Substitutions in a nanobody against a Paenibacillaceae DUF1292 domain-containing protein

Target sequence: MEIVILEAQMSRDADGYVGTVRFEAKGHSQPYELTLHSKSGEDWGYSLLFYGKSGVESEIMAVEERLEEDDELFDKLVGAALESMNPEPS

Starting nanobody (VHH) sequence: QVQLQESGGGLVQPGSSLRLSCAASGFTFDDYYMHWVRQAPGKGPEWVSIISGDDSTTNYATSVKGRFSISRDNPSKTLYLQMNSLRPEDSAVYYCARDRSPSGRGSILIFTPAYRGQGTQVTVSS

Structure prediction before any mutation:
């Protein structure tokens, strides 16, 4: 399953981080929205949703399974959101 | 089979408060993170808030922090969203949703009809 990031954003305040990544999965009927949240920036939870309208349930369940199994993909999505907030010169 | 039923929506003026309820059945309520998600006309779903099974951990979308409060009553299997200082942009259908996993790397929500209720309409209009 190939994932293509469309948009990413993140905000931070005294209570922690909340971010959003919109992406497509190759071969799926519509894009997704991933909401990311963390108090410290170290442990991340997420909420996976269809972007726009309801799509195919088996497809979103496959995306969720991939996110659980593939730490590199999950970290890439978190990283994209963090970079959108503070582009780093490093 | 997961059953969720939202209630408590209505038409209110800006600055008003509403308390939404969500009655849950068909699963071990105490074991799951629960979420509120809202959807305004013509827009995609927007995640609003999360609460852990033991209610020790909560978080909110930036747009509602300080105004909304999520809570749960595990003996009655009921989830709540207290909405204060309502604004026109809070108008939406509000859904409660069960998290998919009781464990793992934190909360996991798949927002599909199998894991959410039918929604309750909140309209904030002057």

The site on this DUF1292 domain-containing protein combines strands, carrying His37 and Tyr46 to Leu49, with a helical surface where Ile60 and Met61 lie among the acidic Glu57, Glu64, Glu68 and Asp71. In the starting model, the binder's CDR3 loop pairs its backbone with target Tyr46 and Leu48 and extends side chains toward the helical surface. Binder Trp47, in the framework, and Ile50, in CDR2, rest on the strands. Numbering is sequential along each chain and follows no antibody scheme. All structures and effects on binding are computed, not measured.

Trial 1 makes the CDR3 substitution p.Ile110Thr, which is expected to enhance affinity over the starting design. Isoleucine lies against target Ile60, Met61 and Glu64. Threonine gives up Met61 but keeps the other contacts and adds a hydrogen bond to Glu64, so its methyl and hydroxyl probably suit this boundary between nonpolar and acidic surface. Elsewhere, binder Arg105 gains a salt bridge to target Glu68, and binder Val37 leaves target Leu49. This variant becomes the current lead.

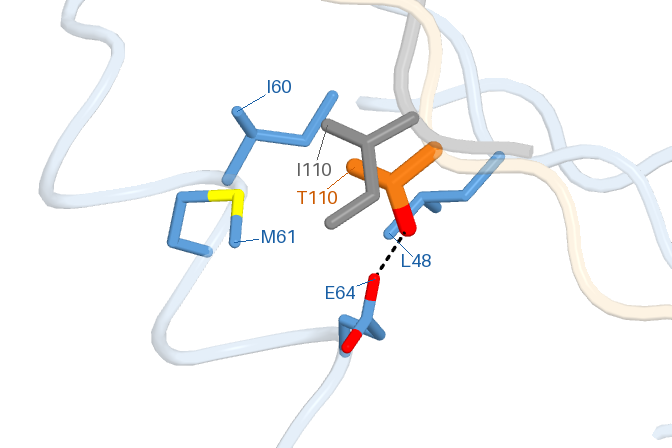
The p.Ile110Thr substitution, with the old side chain gray, the new one orange, and target Leu48, Ile60, Met61 and Glu64 blue. Here and below, any dashes link polar atoms that lie close in one sampled model; only those that persist from model to model count as bonds in the text.

In trial 2, p.Ile108Val leaves predicted affinity about the same. The shorter CDR3 side chain still meets target Tyr46 and exchanges Glu68 for Glu64, which suggests that the extra carbon of isoleucine matters little. The current lead keeps Ile108.

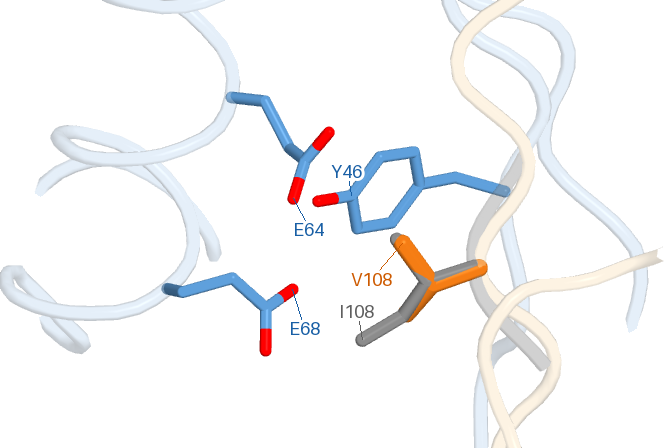
The p.Ile108Val substitution beside target Tyr46, Glu64 and Glu68.

Trial 3 combines p.Arg105Asp, p.Ile108Met and p.Phe111Glu in CDR3, and the variant is predicted to bind more weakly. Arg105 forms salt bridges with target Glu68 and Asp71 and leans on Phe74, whereas aspartate only grazes Trp44 and Gly45. Met108 gains a backbone hydrogen bond to target Tyr46, but binder positions 107, 109 and 111 lose their pairing with that strand. Adding negative charge near an acidic surface is a plausible cause, although the individual effects cannot be separated. None of the substitutions is kept.

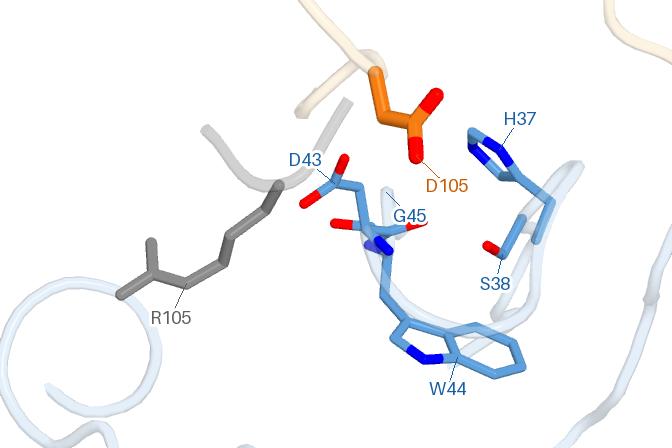
The p.Arg105Asp substitution near target Asp43, Trp44 and Gly45, with the old binder laid onto the new pose.

Trial 4, p.Thr110Phe, is expected to reduce affinity. The ring reaches target Glu57 and Ile60 but cannot replace threonine's hydrogen bond to Glu64. The binder also shifts, and its Ile108 parts from target Tyr46, perhaps because the ring is too large for the original arrangement.

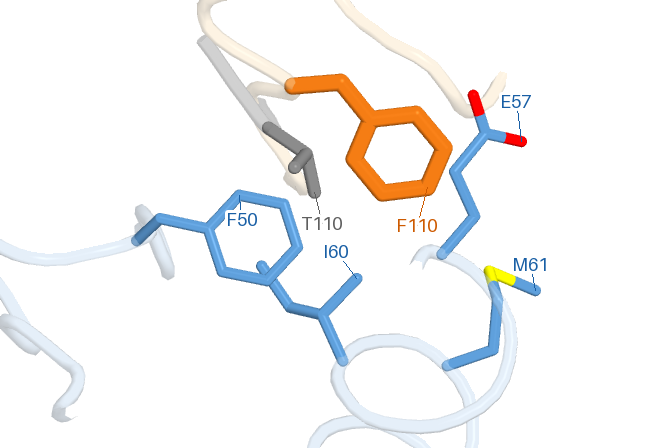
The p.Thr110Phe substitution near target Glu57, Ile60 and Met61, with the old binder overlaid on the new pose.

With p.Thr110Tyr in trial 5, the design is predicted to bind more weakly than the current lead. Tyrosine touches target Met61 in place of Ile60 and Glu64, and binder Trp47 loses its hold on target Ser47. A hydroxyl at the end of a ring apparently cannot stand in for one close to the backbone. Thr110 stays.

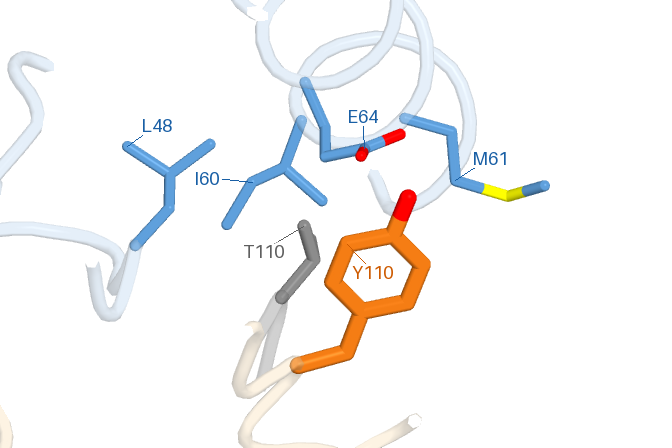
The p.Thr110Tyr substitution among target Leu48, Ile60, Met61 and Glu64.

Trial 6 introduces p.Leu109Asn, and the result is predicted to bind more tightly. Like leucine, asparagine at this CDR3 position pairs its backbone with target Tyr46 and Leu48 and sits against Ser47. It also hydrogen-bonds to that serine, suggesting that an amide is the better neighbour for the hydroxyl. In the framework, Trp47 picks up target Val18, while Gly44 loses a backbone bond to target Gly52. Asn109 joins Thr110 in the current lead.

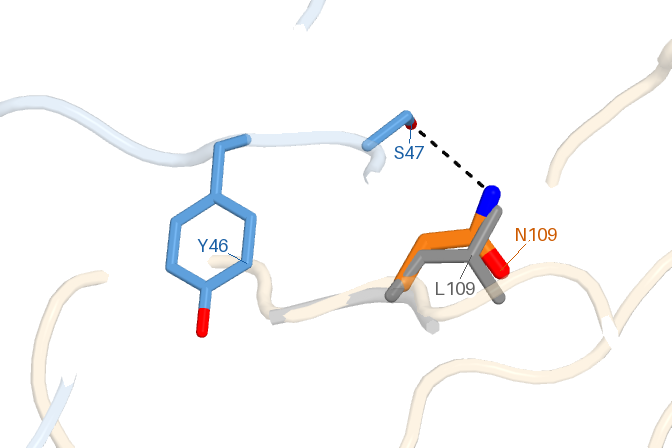
The p.Leu109Asn substitution beside target Tyr46 and Ser47.

In trial 7, p.Asp99Asn is expected to reduce affinity sharply. The CDR3 aspartate has no lasting contact with the target, and asparagine merely brushes Tyr46 and Ser47. Meanwhile, binder Ser107 and Asn109 lose their backbone bonds to target Tyr46. The effect may be indirect, with Asp99 helping to shape this version of the loop. The current lead is unchanged.

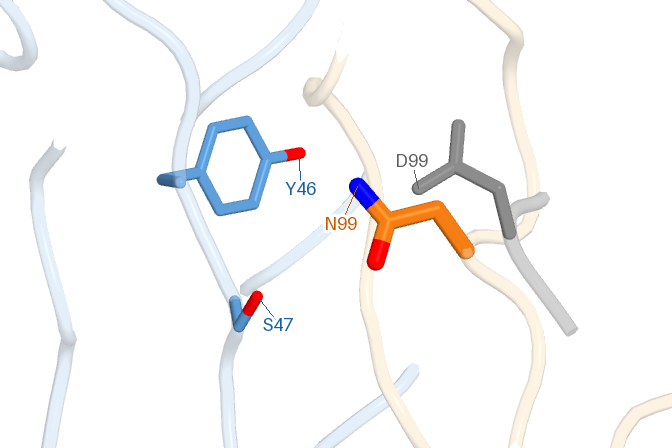
The p.Asp99Asn substitution with target Tyr46 and Ser47.

Trial 8 tests p.Ser107Tyr, giving a variant predicted to bind much more weakly. Serine's backbone bond to target Tyr46 disappears, and tyrosine makes only glancing contact with Tyr46, Ser47 and Leu48. In this CDR3, the larger residue seems to disturb strand pairing without finding a useful surface of its own. The variant is set aside.

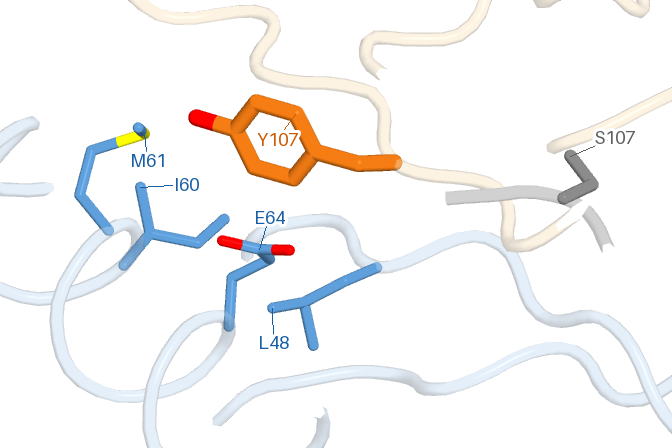
The p.Ser107Tyr substitution with target Leu48, Ile60, Met61 and Glu64, the old binder superimposed on the new pose.

The substitution in trial 9, p.Thr110Asn, is expected to reduce affinity greatly. Asparagine keeps neither the contact with target Ile60 nor the hydrogen bond to Glu64, and neighbouring binder Phe111 loses its backbone bond to target Leu48. Recovered framework contacts with target Leu49 and Gly52 do not compensate. Polarity alone appears insufficient here without threonine's compact, branched shape, and Thr110 remains.

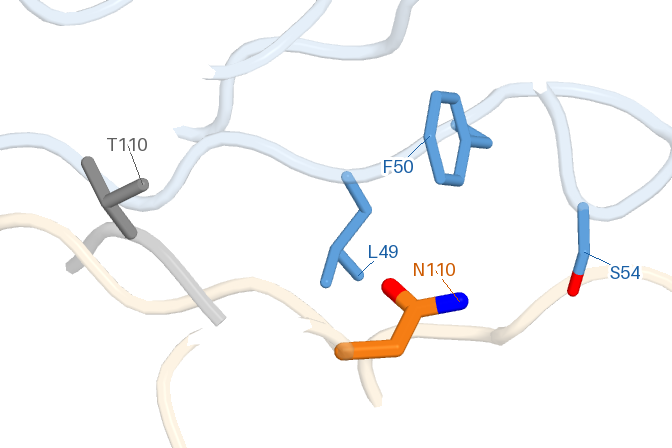
The p.Thr110Asn substitution with target Leu49, Phe50 and Ser54, the old binder laid onto the new pose.

Trial 10 pairs p.His35Gln in CDR1 with p.Asn59Tyr in CDR2, and the design is predicted to bind more tightly. Where histidine only skims target His37 and Ser47, glutamine hydrogen-bonds to Ser47, although binder Asn109 loses its own bond to that serine. Asn59 touches just target Val18, while tyrosine spreads across Val18, His37 and Ser38 and hydrogen-bonds to the Lys39 backbone. Binder Lys65 also gains a salt bridge to target Asp15. Fuller coverage of the strands probably helps, but this trial cannot divide the credit. Both substitutions enter the current lead.

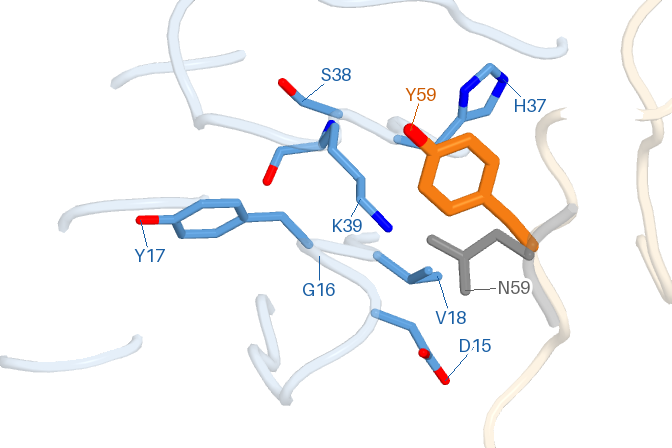
The p.Asn59Tyr substitution near target Val18, His37, Ser38 and Lys39.

Trial 11 makes p.Asp99Asn, p.Ser101Gly and p.Ser107Tyr together, a combination expected to enhance affinity. Binder positions 99 and 101 have no stable target contact beforehand. Now Asn99 hydrogen-bonds to target Ser47 and the Tyr46 backbone, Gly101 lightly touches target Gly45, and binder Pro102 settles against that same residue. Tyr107 trades serine's backbone bond to target Tyr46 for contact with Glu68, and binder Arg100 loses its salt bridge to target Glu64.

Asn99 and Tyr107 were each strongly disfavored alone. Glycine may let CDR3 bend into a shape that accommodates them, but they could also depend on each other or on the recently added Gln35 and Tyr59. All three substitutions are carried forward.

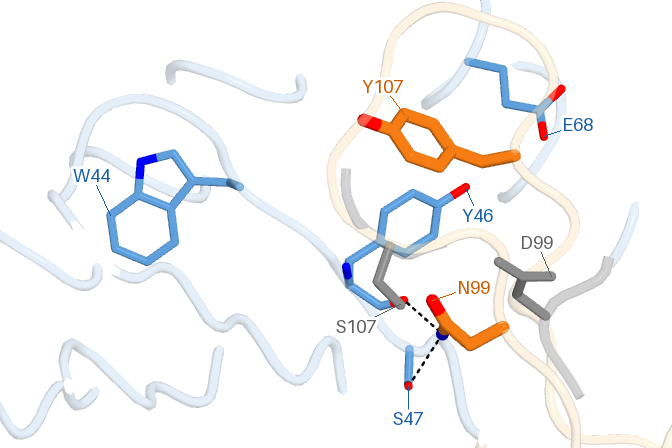
The p.Ser107Tyr and p.Asp99Asn substitutions with target Trp44, Tyr46, Ser47 and Glu68, the old binder overlaid on the new pose.

Carrying p.Asn109Asp, p.Thr110Ser and p.Phe111Met, the trial 12 variant is predicted to bind more weakly. Asp109 loses asparagine's contacts with target Tyr46 and Leu48 and hardly reaches Glu64. Ser110 lets go of target Ile60, Met61 and Glu64, while Met111 stays on Leu49 but loses the backbone bond to Leu48. Charge repulsion and the missing threonine methyl could both contribute, though neither is tested alone. New contacts from binder Arg105 to target Asp71 and Phe74 are not enough, and the current lead stands.

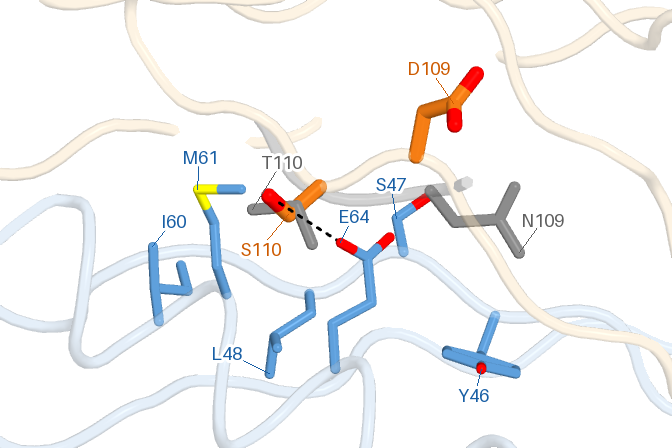
The p.Asn109Asp and p.Thr110Ser substitutions beside target Tyr46, Leu48, Ile60, Met61 and Glu64.

Trial 13, the reversion p.Tyr59Asn, is expected to reduce affinity by a wide margin. Asparagine retains target His37 but loses Val18, Ser38 and the bond to the Lys39 backbone. The change reaches CDR3, where Asn99 loses its hydrogen bonds to target Tyr46 and Ser47. This isolates Tyr59 as important to the current lead, which keeps it.

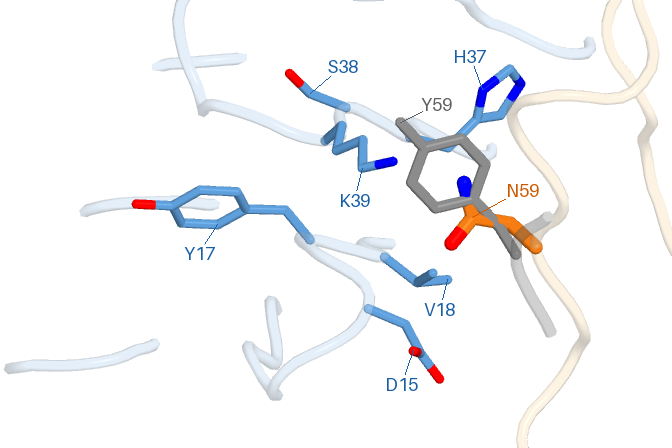
The p.Tyr59Asn substitution with target Val18, His37, Ser38 and Lys39.

In trial 14, p.Asn109Tyr yields a design predicted to bind far more weakly. The backbone bond to target Leu48 survives, but the contacts with Tyr46 and Glu64 do not. Binder Asn99 and Pro102 also lose their hold on the strand, even as Arg100 and Arg105 gain salt bridges. The ring probably crowds the loop where it meets the target. Asn109 is retained.

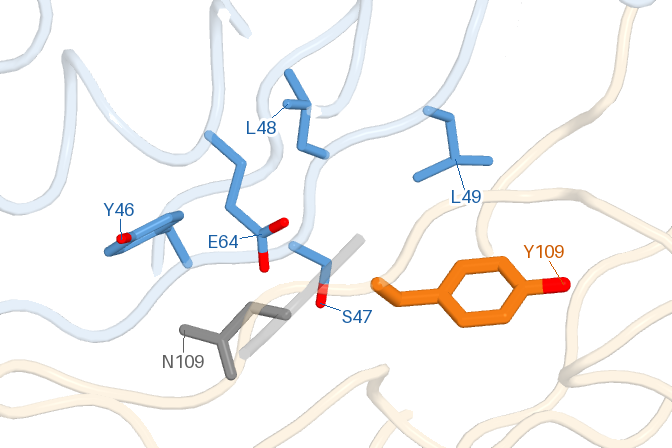
The p.Asn109Tyr substitution beside target Tyr46 to Leu49 and Glu64.

Trial 15 makes p.Tyr59Thr, and a large reduction in affinity is expected. Like asparagine, threonine reaches only target His37, and the strand contacts of binder Asn99 and Pro102 again disappear. Both small polar residues seem to lack the reach needed to cover this surface and bond to the target Lys39 backbone. Tyr59 stays.

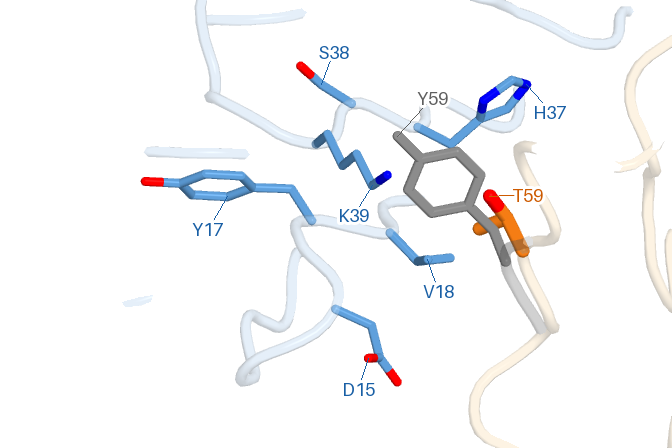
The p.Tyr59Thr substitution near target Val18, His37, Ser38 and Lys39.

With p.Tyr107Phe in trial 16, the design is predicted to bind more tightly. Tyrosine rests against target Glu68, whereas phenylalanine lies along Met61, Glu64 and Glu65. Removing the hydroxyl may let the ring settle on the methionine and the nonpolar stems of the glutamates. Binder Arg105 gains contact with target Glu68 and a salt bridge to Asp71, and framework Gln39 bonds to target Ser54, although binder Ile108 and Asn109 lose their backbone bonds to target Glu64. Phe107 is adopted.

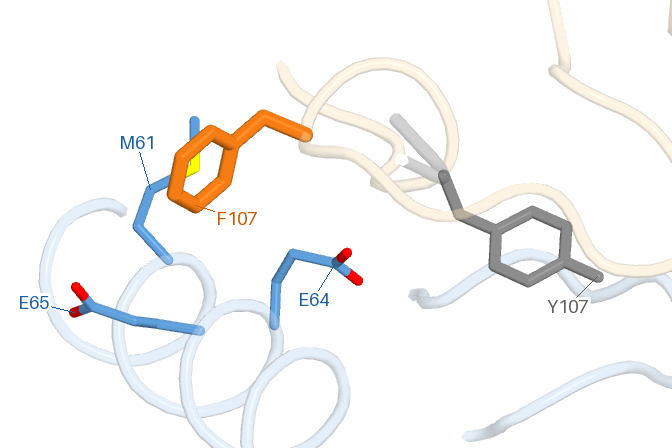
The p.Tyr107Phe substitution with target Met61, Glu64 and Glu65, the old binder superimposed on the new pose.

The trial 16 design is the best overall. It carries p.His35Gln, p.Asn59Tyr, p.Asp99Asn, p.Ser101Gly, p.Ser107Phe, p.Leu109Asn and p.Ile110Thr, and is predicted to bind much more tightly than the start, through a confidently modelled interface.

Final nanobody sequence: QVQLQESGGGLVQPGSSLRLSCAASGFTFDDYYMQWVRQAPGKGPEWVSIISGDDSTTYYATSVKGRFSISRDNPSKTLYLQMNSLRPEDSAVYYCARNRGPSGRGFINTFTPAYRGQGTQVTVSS

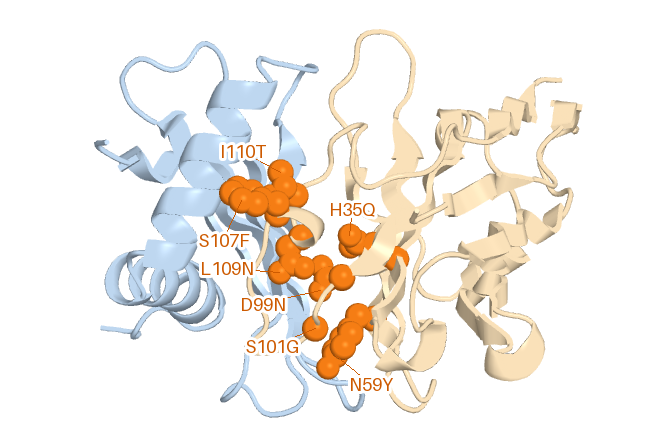
The final complex, with the target pale blue, the binder pale orange, and side chains that differ from the start as orange spheres.

Along the target's strands, the predictions favor a CDR3 that pairs its backbone with Leu48 through binder positions 109 and 111, together with neutral amides at 35, 99 and 109 that hydrogen-bond to target Tyr46 and Ser47. They favor tyrosine at binder position 59, spanning target Val18, His37 and Ser38 and bonding to the Lys39 backbone. Framework Trp47 adds nonpolar contact, and Lys65 pairs with target Asp13 and Asp15.

On the helical side, the preferred binder residues are a compact threonine at 110 beside target Ile60, phenylalanine at 107 against target Met61 and its neighbouring glutamates, and arginine at 105 near target Asp71. Position 108 accepts isoleucine or valine in the setting tested.

The predictions disfavor aromatic rings or asparagine at 110, tyrosine at 109, small polar residues at 59, and the tested combinations that add acidic residues to CDR3. Asn99 and a ring at 107 are favored only in designs that contain both, along with Gly101, Gln35 and Tyr59, so these are best carried over as a set.